Researcher: A tyrosine stands midway along a helix of our target, translation initiation factor IF-3 from a Verrucomicrobiota bacterium, with charged residues and loops nearby. The minibinder faces it with two helices.

Target: MKARVNLQIRAPEVRLVSENGKDLGLFSREQALEMVRRRGEDLVEIGPEAVPPVCQMIDYGKYRYRLQEARKGRSAT

Starting binder: MSEEEERRVREEYTREAIRRLKRKLRTGAEFAERRIRRGDDPDEVLEDFVEDAIQIAVSTAEMYEAKYERWKRRRQ

Structure prediction before any mutation:
């Protein structure tokens, strides 16, 4: 199942992390969406099971590339 | 008059969305190219790129439609 992106995220509040995983704190959904829009990035729900869910501010393509790198490097060895 | 303003704003937001989508797709293509150069399966790379491009396009369109609807709400 692919992570929810931008408006697909339903939670009214999110825990926001930077591209490098630094915890930025709690933000409303609207605040987080505005922040990524201004930056030209995406809001990616990387931890949907958390309360509030954890969302990363990152370009979606970059996020996907990192996942594919991790899958390749880790599954082989 | 009001219709002309709505069309002008709609055009502005549409151009902005297309510009952002082009940039995001270019970024995704650059990463796909990197995967090919490092020897990833080209069929898997293409499949991932296509799936990701669809997600990016839908997400970008949704964000800009919401922006236009917010602008319309303020007019009232």
């Amino acid at each position: 199942m692919k992570a929810r992106v931008n408006l697909q995220i339903r939670a009214p509040e999110v825990r926001l992390v930077s591209e490098n995983g630094k915890d930025l704190g709690l933000f409303s959904r609207e605040q987080a969406l505005e922040m990524v829009r201004r930056r030209g990035e995406d809001l990616v729900e990387i931890g949907p099971e958390a309360v509030p869910p954890v969302c990363q501010m990152i370009d979606y393509g970059k996020y996907r590339y990192r996942l594919q790198e991790a899958r390749k490097g880790r599954s082989a060895t | 008059m009001s219709e002309e303003e709505e069309r002008r704003v709609r055009e502005e937001y549409t151009r902005e969305a297309i510009r952002r989508l082009k940039r995001k797709l270019r970024t995704g293509a650059e990463f796909a190219e990197r995967r090919i150069r490092r020897g990833d399966d080209p069929d898997e790379v293409l499949e991932d790129f296509v799936e990701d491009a669809i997600q990016i396009a839908v997400s970008t369109a949704e964000m800009y439609e919401a922006k236009y609807e917010r602008w319309k709400r303020r007019r009232q």

Modeller: That is target Tyr65, beside the binder's first helix. Every structure and outcome here is inferred from computation, not measured. Each variant is compared with the parent sequence, the best binder so far.

Researcher: What does swapping binder Lys24 to Glu do?

Modeller: It brings a large predicted loss. In the first helix, Lys24 hydrogen-bonds to the target's Gly40 backbone and forms salt bridges with its Asp42 and Asp59. Glutamate probably repels those acids, and the variant cannot be placed reliably.

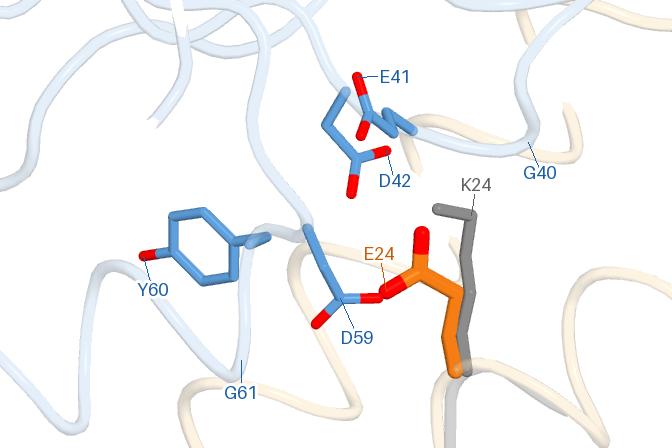
Lys24 to Glu, overlaid on the parent's pose near target Gly40, Asp42 and Asp59, with the old side chain gray, the new orange and the target blue. Only one of the repeated predictions is pictured each time, with dashes for its possible hydrogen bonds; the description keeps to bonds found in a majority of the models.

Researcher: And next door, Arg23 to Glu?

Modeller: Computed binding holds level. Arg23 also hydrogen-bonds to the target's Gly40 backbone, while glutamate makes no lasting contact, so that bond seems dispensable.

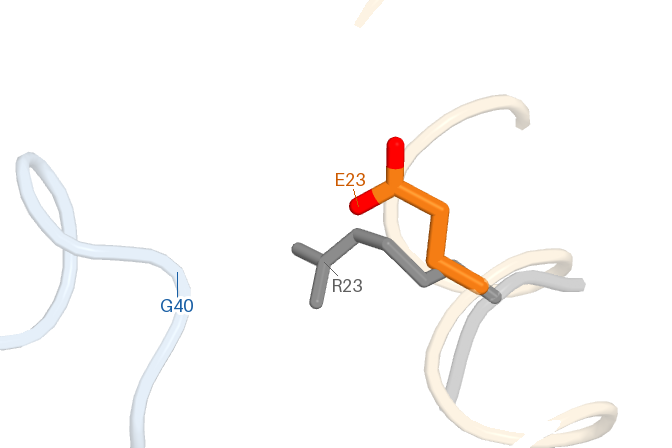
Arg23 to Glu, beside target Gly40.

Researcher: Further along that helix, Phe31 to Ile?

Modeller: The modelled interface deteriorates. Phenylalanine lies against target Gly61, Lys62 and Tyr65, but isoleucine reaches only Tyr65, which binder Arg34 stops touching. A broad ring probably covers this surface better.

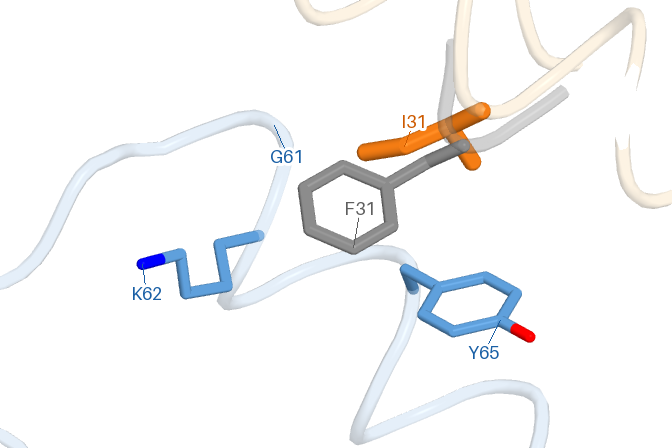
Phe31 to Ile, with target Gly61, Lys62 and Tyr65.

Researcher: What about Arg35 to Ala?

Modeller: The prediction hardly moves. Arginine rests against target Tyr65 and Gln68, hydrogen-bonding to the latter. Alanine keeps only the Tyr65 contact, which apparently suffices.

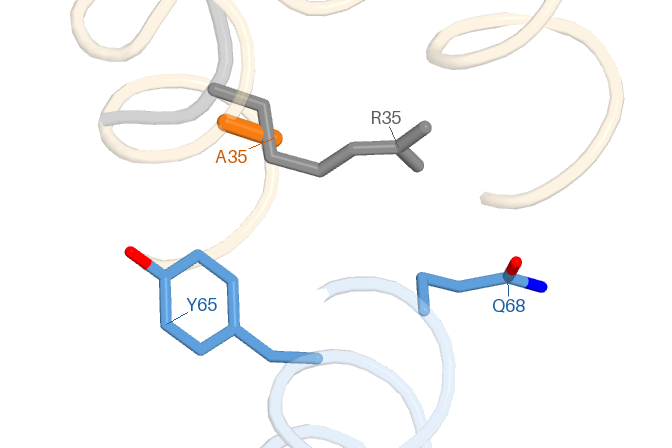
Arg35 to Ala, with target Tyr65 and Gln68.

Researcher: In the second helix, Met63 to Leu?

Modeller: That is expected to enhance affinity. Methionine touches target Asn6 and Arg37; leucine touches Asn6 and Leu7, plausibly a better hydrophobic match. Binder Arg20 also shifts from target Arg37 to Glu41 and Asp42, but it does so with Ile31 and Ala35 too, without benefit. Leu63 joins the parent sequence.

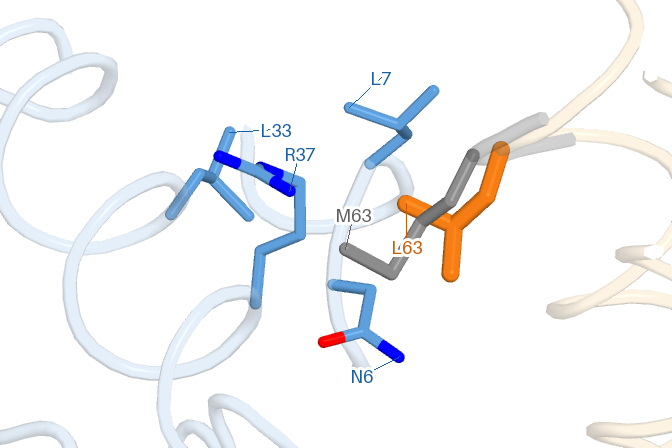
Met63 to Leu, with target Asn6, Leu7 and Arg37.

Researcher: One turn back, Ser59 to Ala?

Modeller: Computed binding goes down sharply. Serine hydrogen-bonds to target Asn6. Alanine sits against Asn6 and Val5, but that evidently cannot replace the hydroxyl.

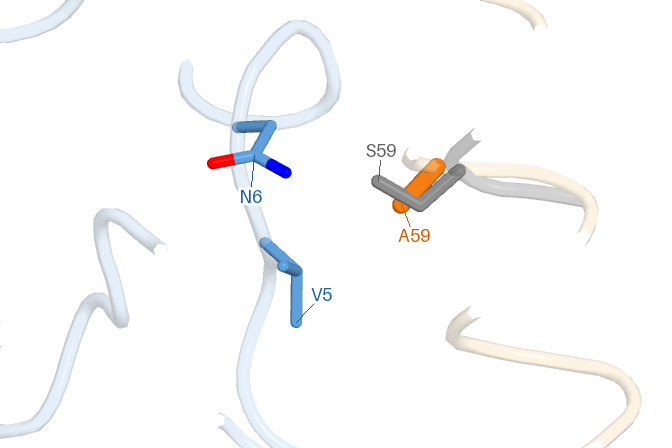
Ser59 to Ala, with target Val5 and Asn6.

Researcher: How does Arg23 to Tyr fare?

Modeller: It comes out far behind in the prediction. The bond to target Gly40 disappears, as it does harmlessly with glutamate. Here, though, binder Arg20 also loses target Glu41 and Asp42, so the ring may disturb its neighbours.

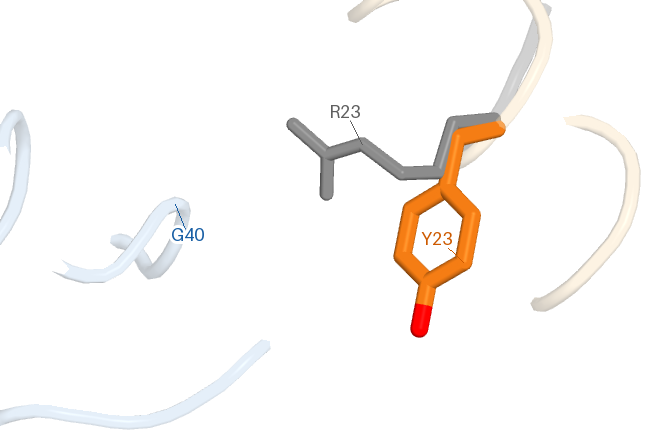
Arg23 to Tyr, beside target Gly40.

Researcher: And Asp48 to Glu, in the second helix?

Modeller: The predicted loss is large. Aspartate forms a salt bridge with target Arg64; the longer glutamate hydrogen-bonds to Gln68 instead, and binder Glu51 stops resting against target Lys2. With charge unchanged, reach may be the problem.

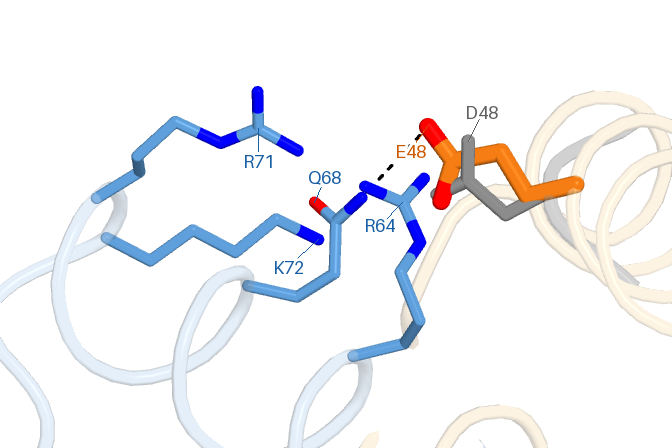
Asp48 to Glu, with target Arg64 and Gln68.

Researcher: What happens with Ser59 to Asp?

Modeller: It is expected to reduce affinity. Aspartate only grazes target Val5 and Asn6, without serine's hydrogen bond, and binder Gln55 loses target Val5 and Gln8. Polarity alone seems insufficient here.

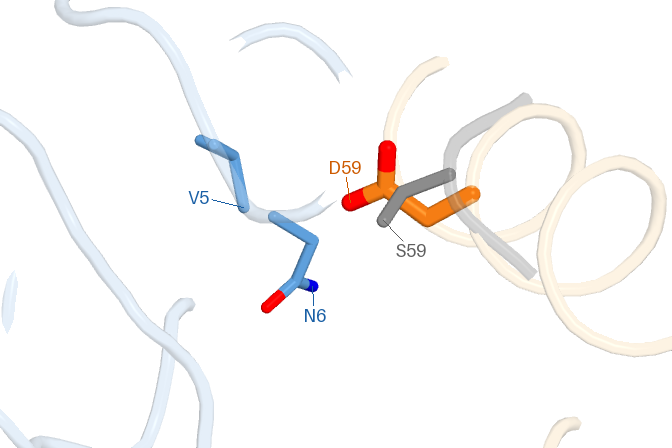
Ser59 to Asp, with target Val5 and Asn6.

Researcher: Mid-helix, Asp52 to Tyr?

Modeller: Computed binding goes down. Aspartate pairs with the positive charges of target Lys2 and Arg64 while touching Tyr60. Tyrosine lies against Tyr60, Gly61 and Arg64, but that apparently does not repay the lost salt bridges.

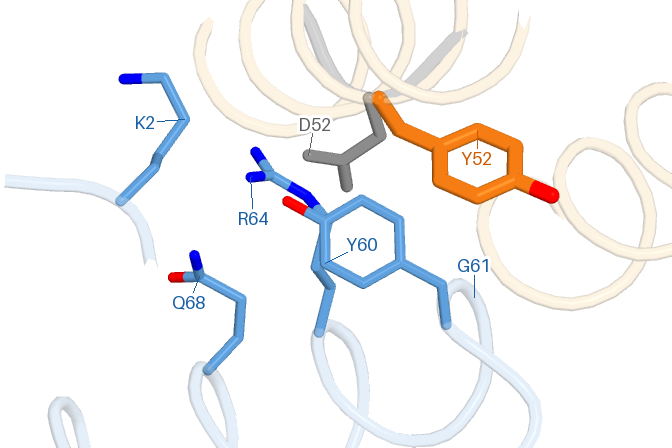
Asp52 to Tyr, with target Lys2, Tyr60, Gly61 and Arg64.

Researcher: And Asp52 to Trp?

Modeller: The modelled interface deteriorates badly, with no trustworthy binding arrangement. Tryptophan likewise removes the charge facing target Lys2 and Arg64, and its greater bulk may not fit.

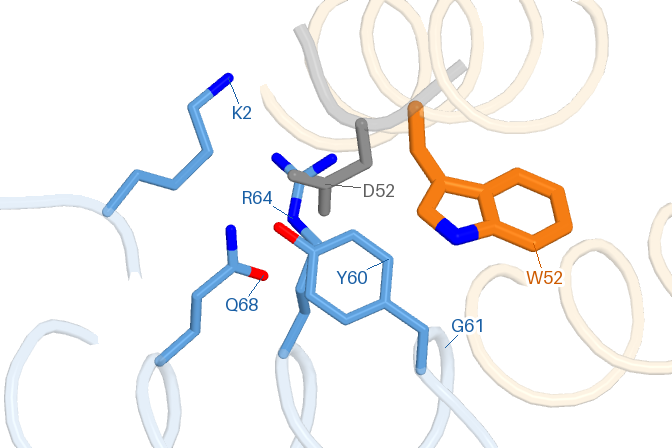
Asp52 to Trp, with target Lys2, Tyr60 and Arg64.

Researcher: A turn onward, Ile56 to Phe?

Modeller: That gives a large predicted loss. Isoleucine nestles against target Tyr60, whereas the variant's position on the target is uncertain. The ring probably needs more room than is available.

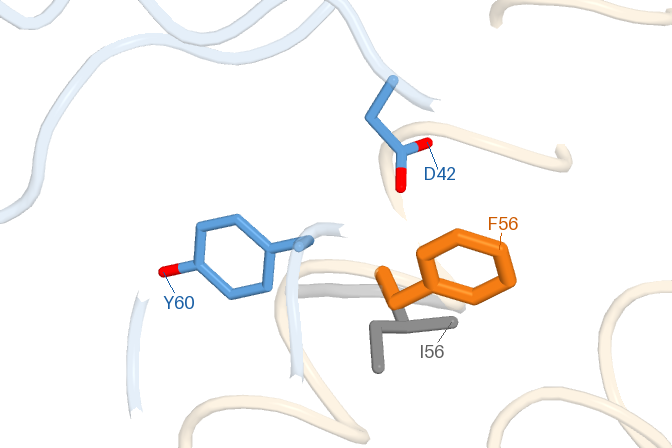
Ile56 to Phe, overlaid on the parent's pose near target Asp42 and Tyr60.

Researcher: Back in the first helix, Arg35 to Gly?

Modeller: This variant comes out behind in the prediction. Arginine's contacts with target Tyr65 and Gln68 dwindle to a brush with Tyr65. Since alanine is tolerated, glycine may fall short by offering no methyl group or by loosening the helix.

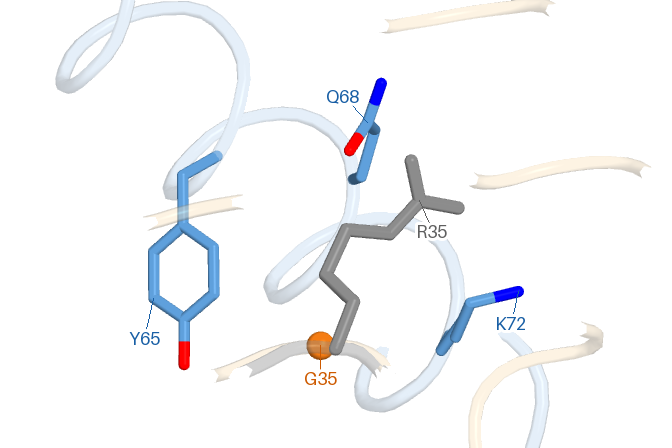
Arg35 to Gly, with target Tyr65 and Gln68.

Researcher: What about Glu62 to Ser, in the second helix?

Modeller: It is expected to reduce affinity greatly. Glutamate only skims target Leu7 and Gln8, while serine settles against Leu7 and other contacts appear. The contacts do not explain this result.

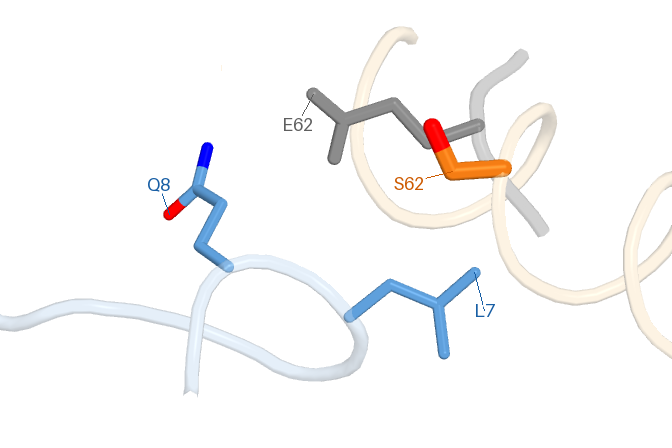
Glu62 to Ser, with target Leu7 and Gln8.

Researcher: Near the end of the first helix, Arg38 to Lys?

Modeller: The modelled interface improves. Lysine keeps arginine's salt bridge with target Glu69, adds a hydrogen bond to Tyr65 and touches Arg74, despite their like charges. The slimmer side chain may fit better. Elsewhere, binder Gln55 gains a bond to the target's Ala3 backbone, while binder Asp48 loses its bridge to target Arg64, so that bridge is apparently not essential. Lys38 joins Leu63 in the parent sequence.

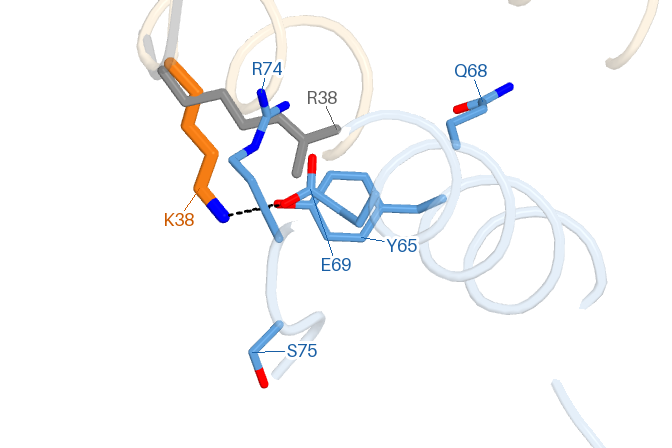
Arg38 to Lys, with target Tyr65, Glu69 and Arg74.

Researcher: In the same helix, Arg26 to Glu?

Modeller: No real change is predicted. Neither side chain engages the target consistently, which probably explains why reversing the charge matters so little.

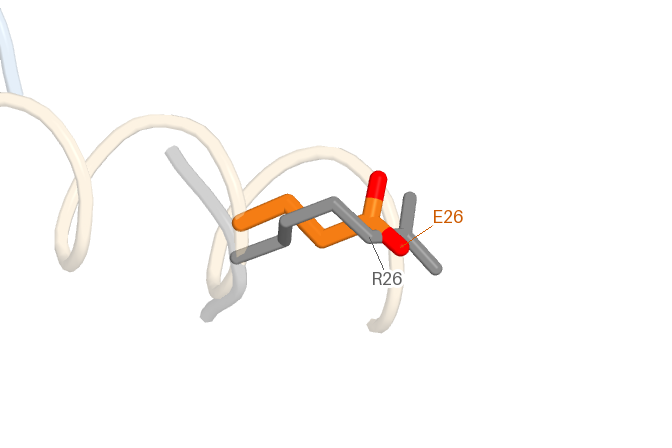
Arg26 to Glu, with no target residue close enough to draw.

Researcher: And Val50 to Ile, in the second helix?

Modeller: It comes out level in the prediction. Both residues lack a stable target contact, and the extra carbon seems easily accommodated.

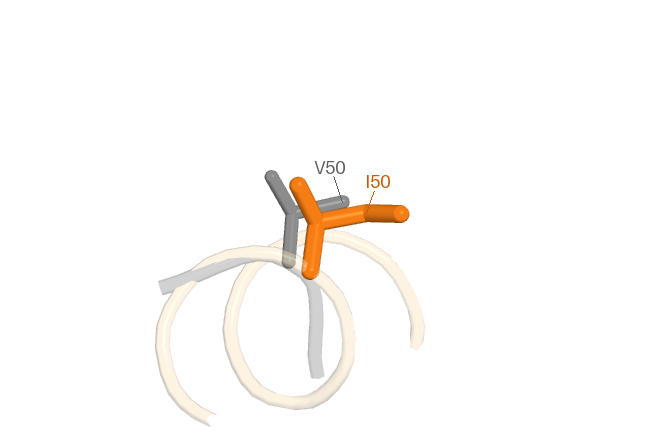
Val50 to Ile, with no target residue near enough to show.

Researcher: Earlier in that helix, Glu44 to Gly?

Modeller: Computed binding stays about the same. Glutamate's salt bridge with target Lys72 vanishes, while binder Asp52 picks one up with target Lys2. Either that compensates or the Lys72 bridge contributes little.

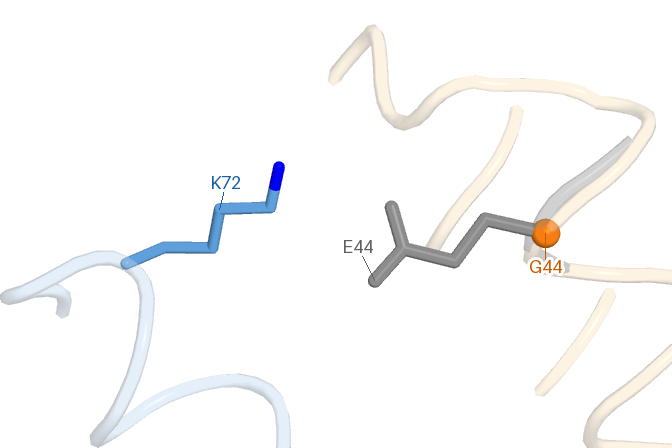
Glu44 to Gly, beside target Lys72.

Researcher: Which design is best overall?

Modeller: The one combining Met63 to Leu and Arg38 to Lys. It comes out far ahead of the start in the prediction, with a confidently modelled interface.

Final binder: MSEEEERRVREEYTREAIRRLKRKLRTGAEFAERRIRKGDDPDEVLEDFVEDAIQIAVSTAELYEAKYERWKRRRQ

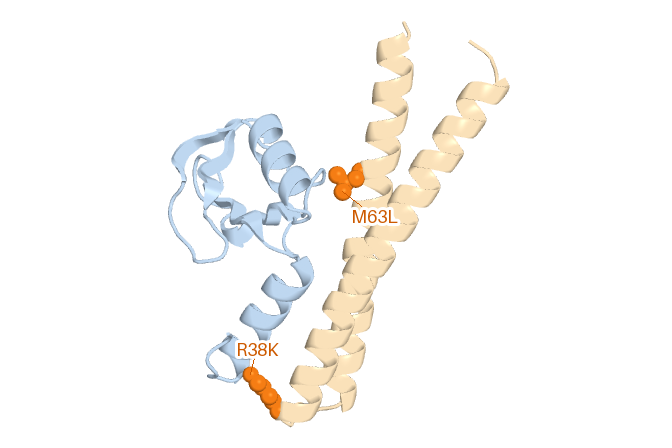
The final complex, with the target pale blue, the binder pale orange and the changed side chains as orange spheres.

Researcher: So what does this target want from a binder?

Modeller: On the first helix, the predictions favor positive Lys24 facing target Asp42 and Asp59, aromatic Phe31 across target Gly61, Lys62 and Tyr65, and Lys38 reaching target Tyr65 and Glu69. On the second, they favor acidic Asp52 by target Arg64, compact Ile56 against target Tyr60, the Ser59 hydroxyl for target Asn6, and hydrophobic Leu63 beside target Leu7. They also favor keeping binder Asp48 and Glu62, for less clear reasons.

Binder positions 26, 44 and 50 tolerate the swaps tried, as do 23 with glutamate and 35 with alanine. The predictions argue against an acid at binder position 24, alanine or aspartate at 59, glycine at 35, and aromatic rings at 23, 52 or 56.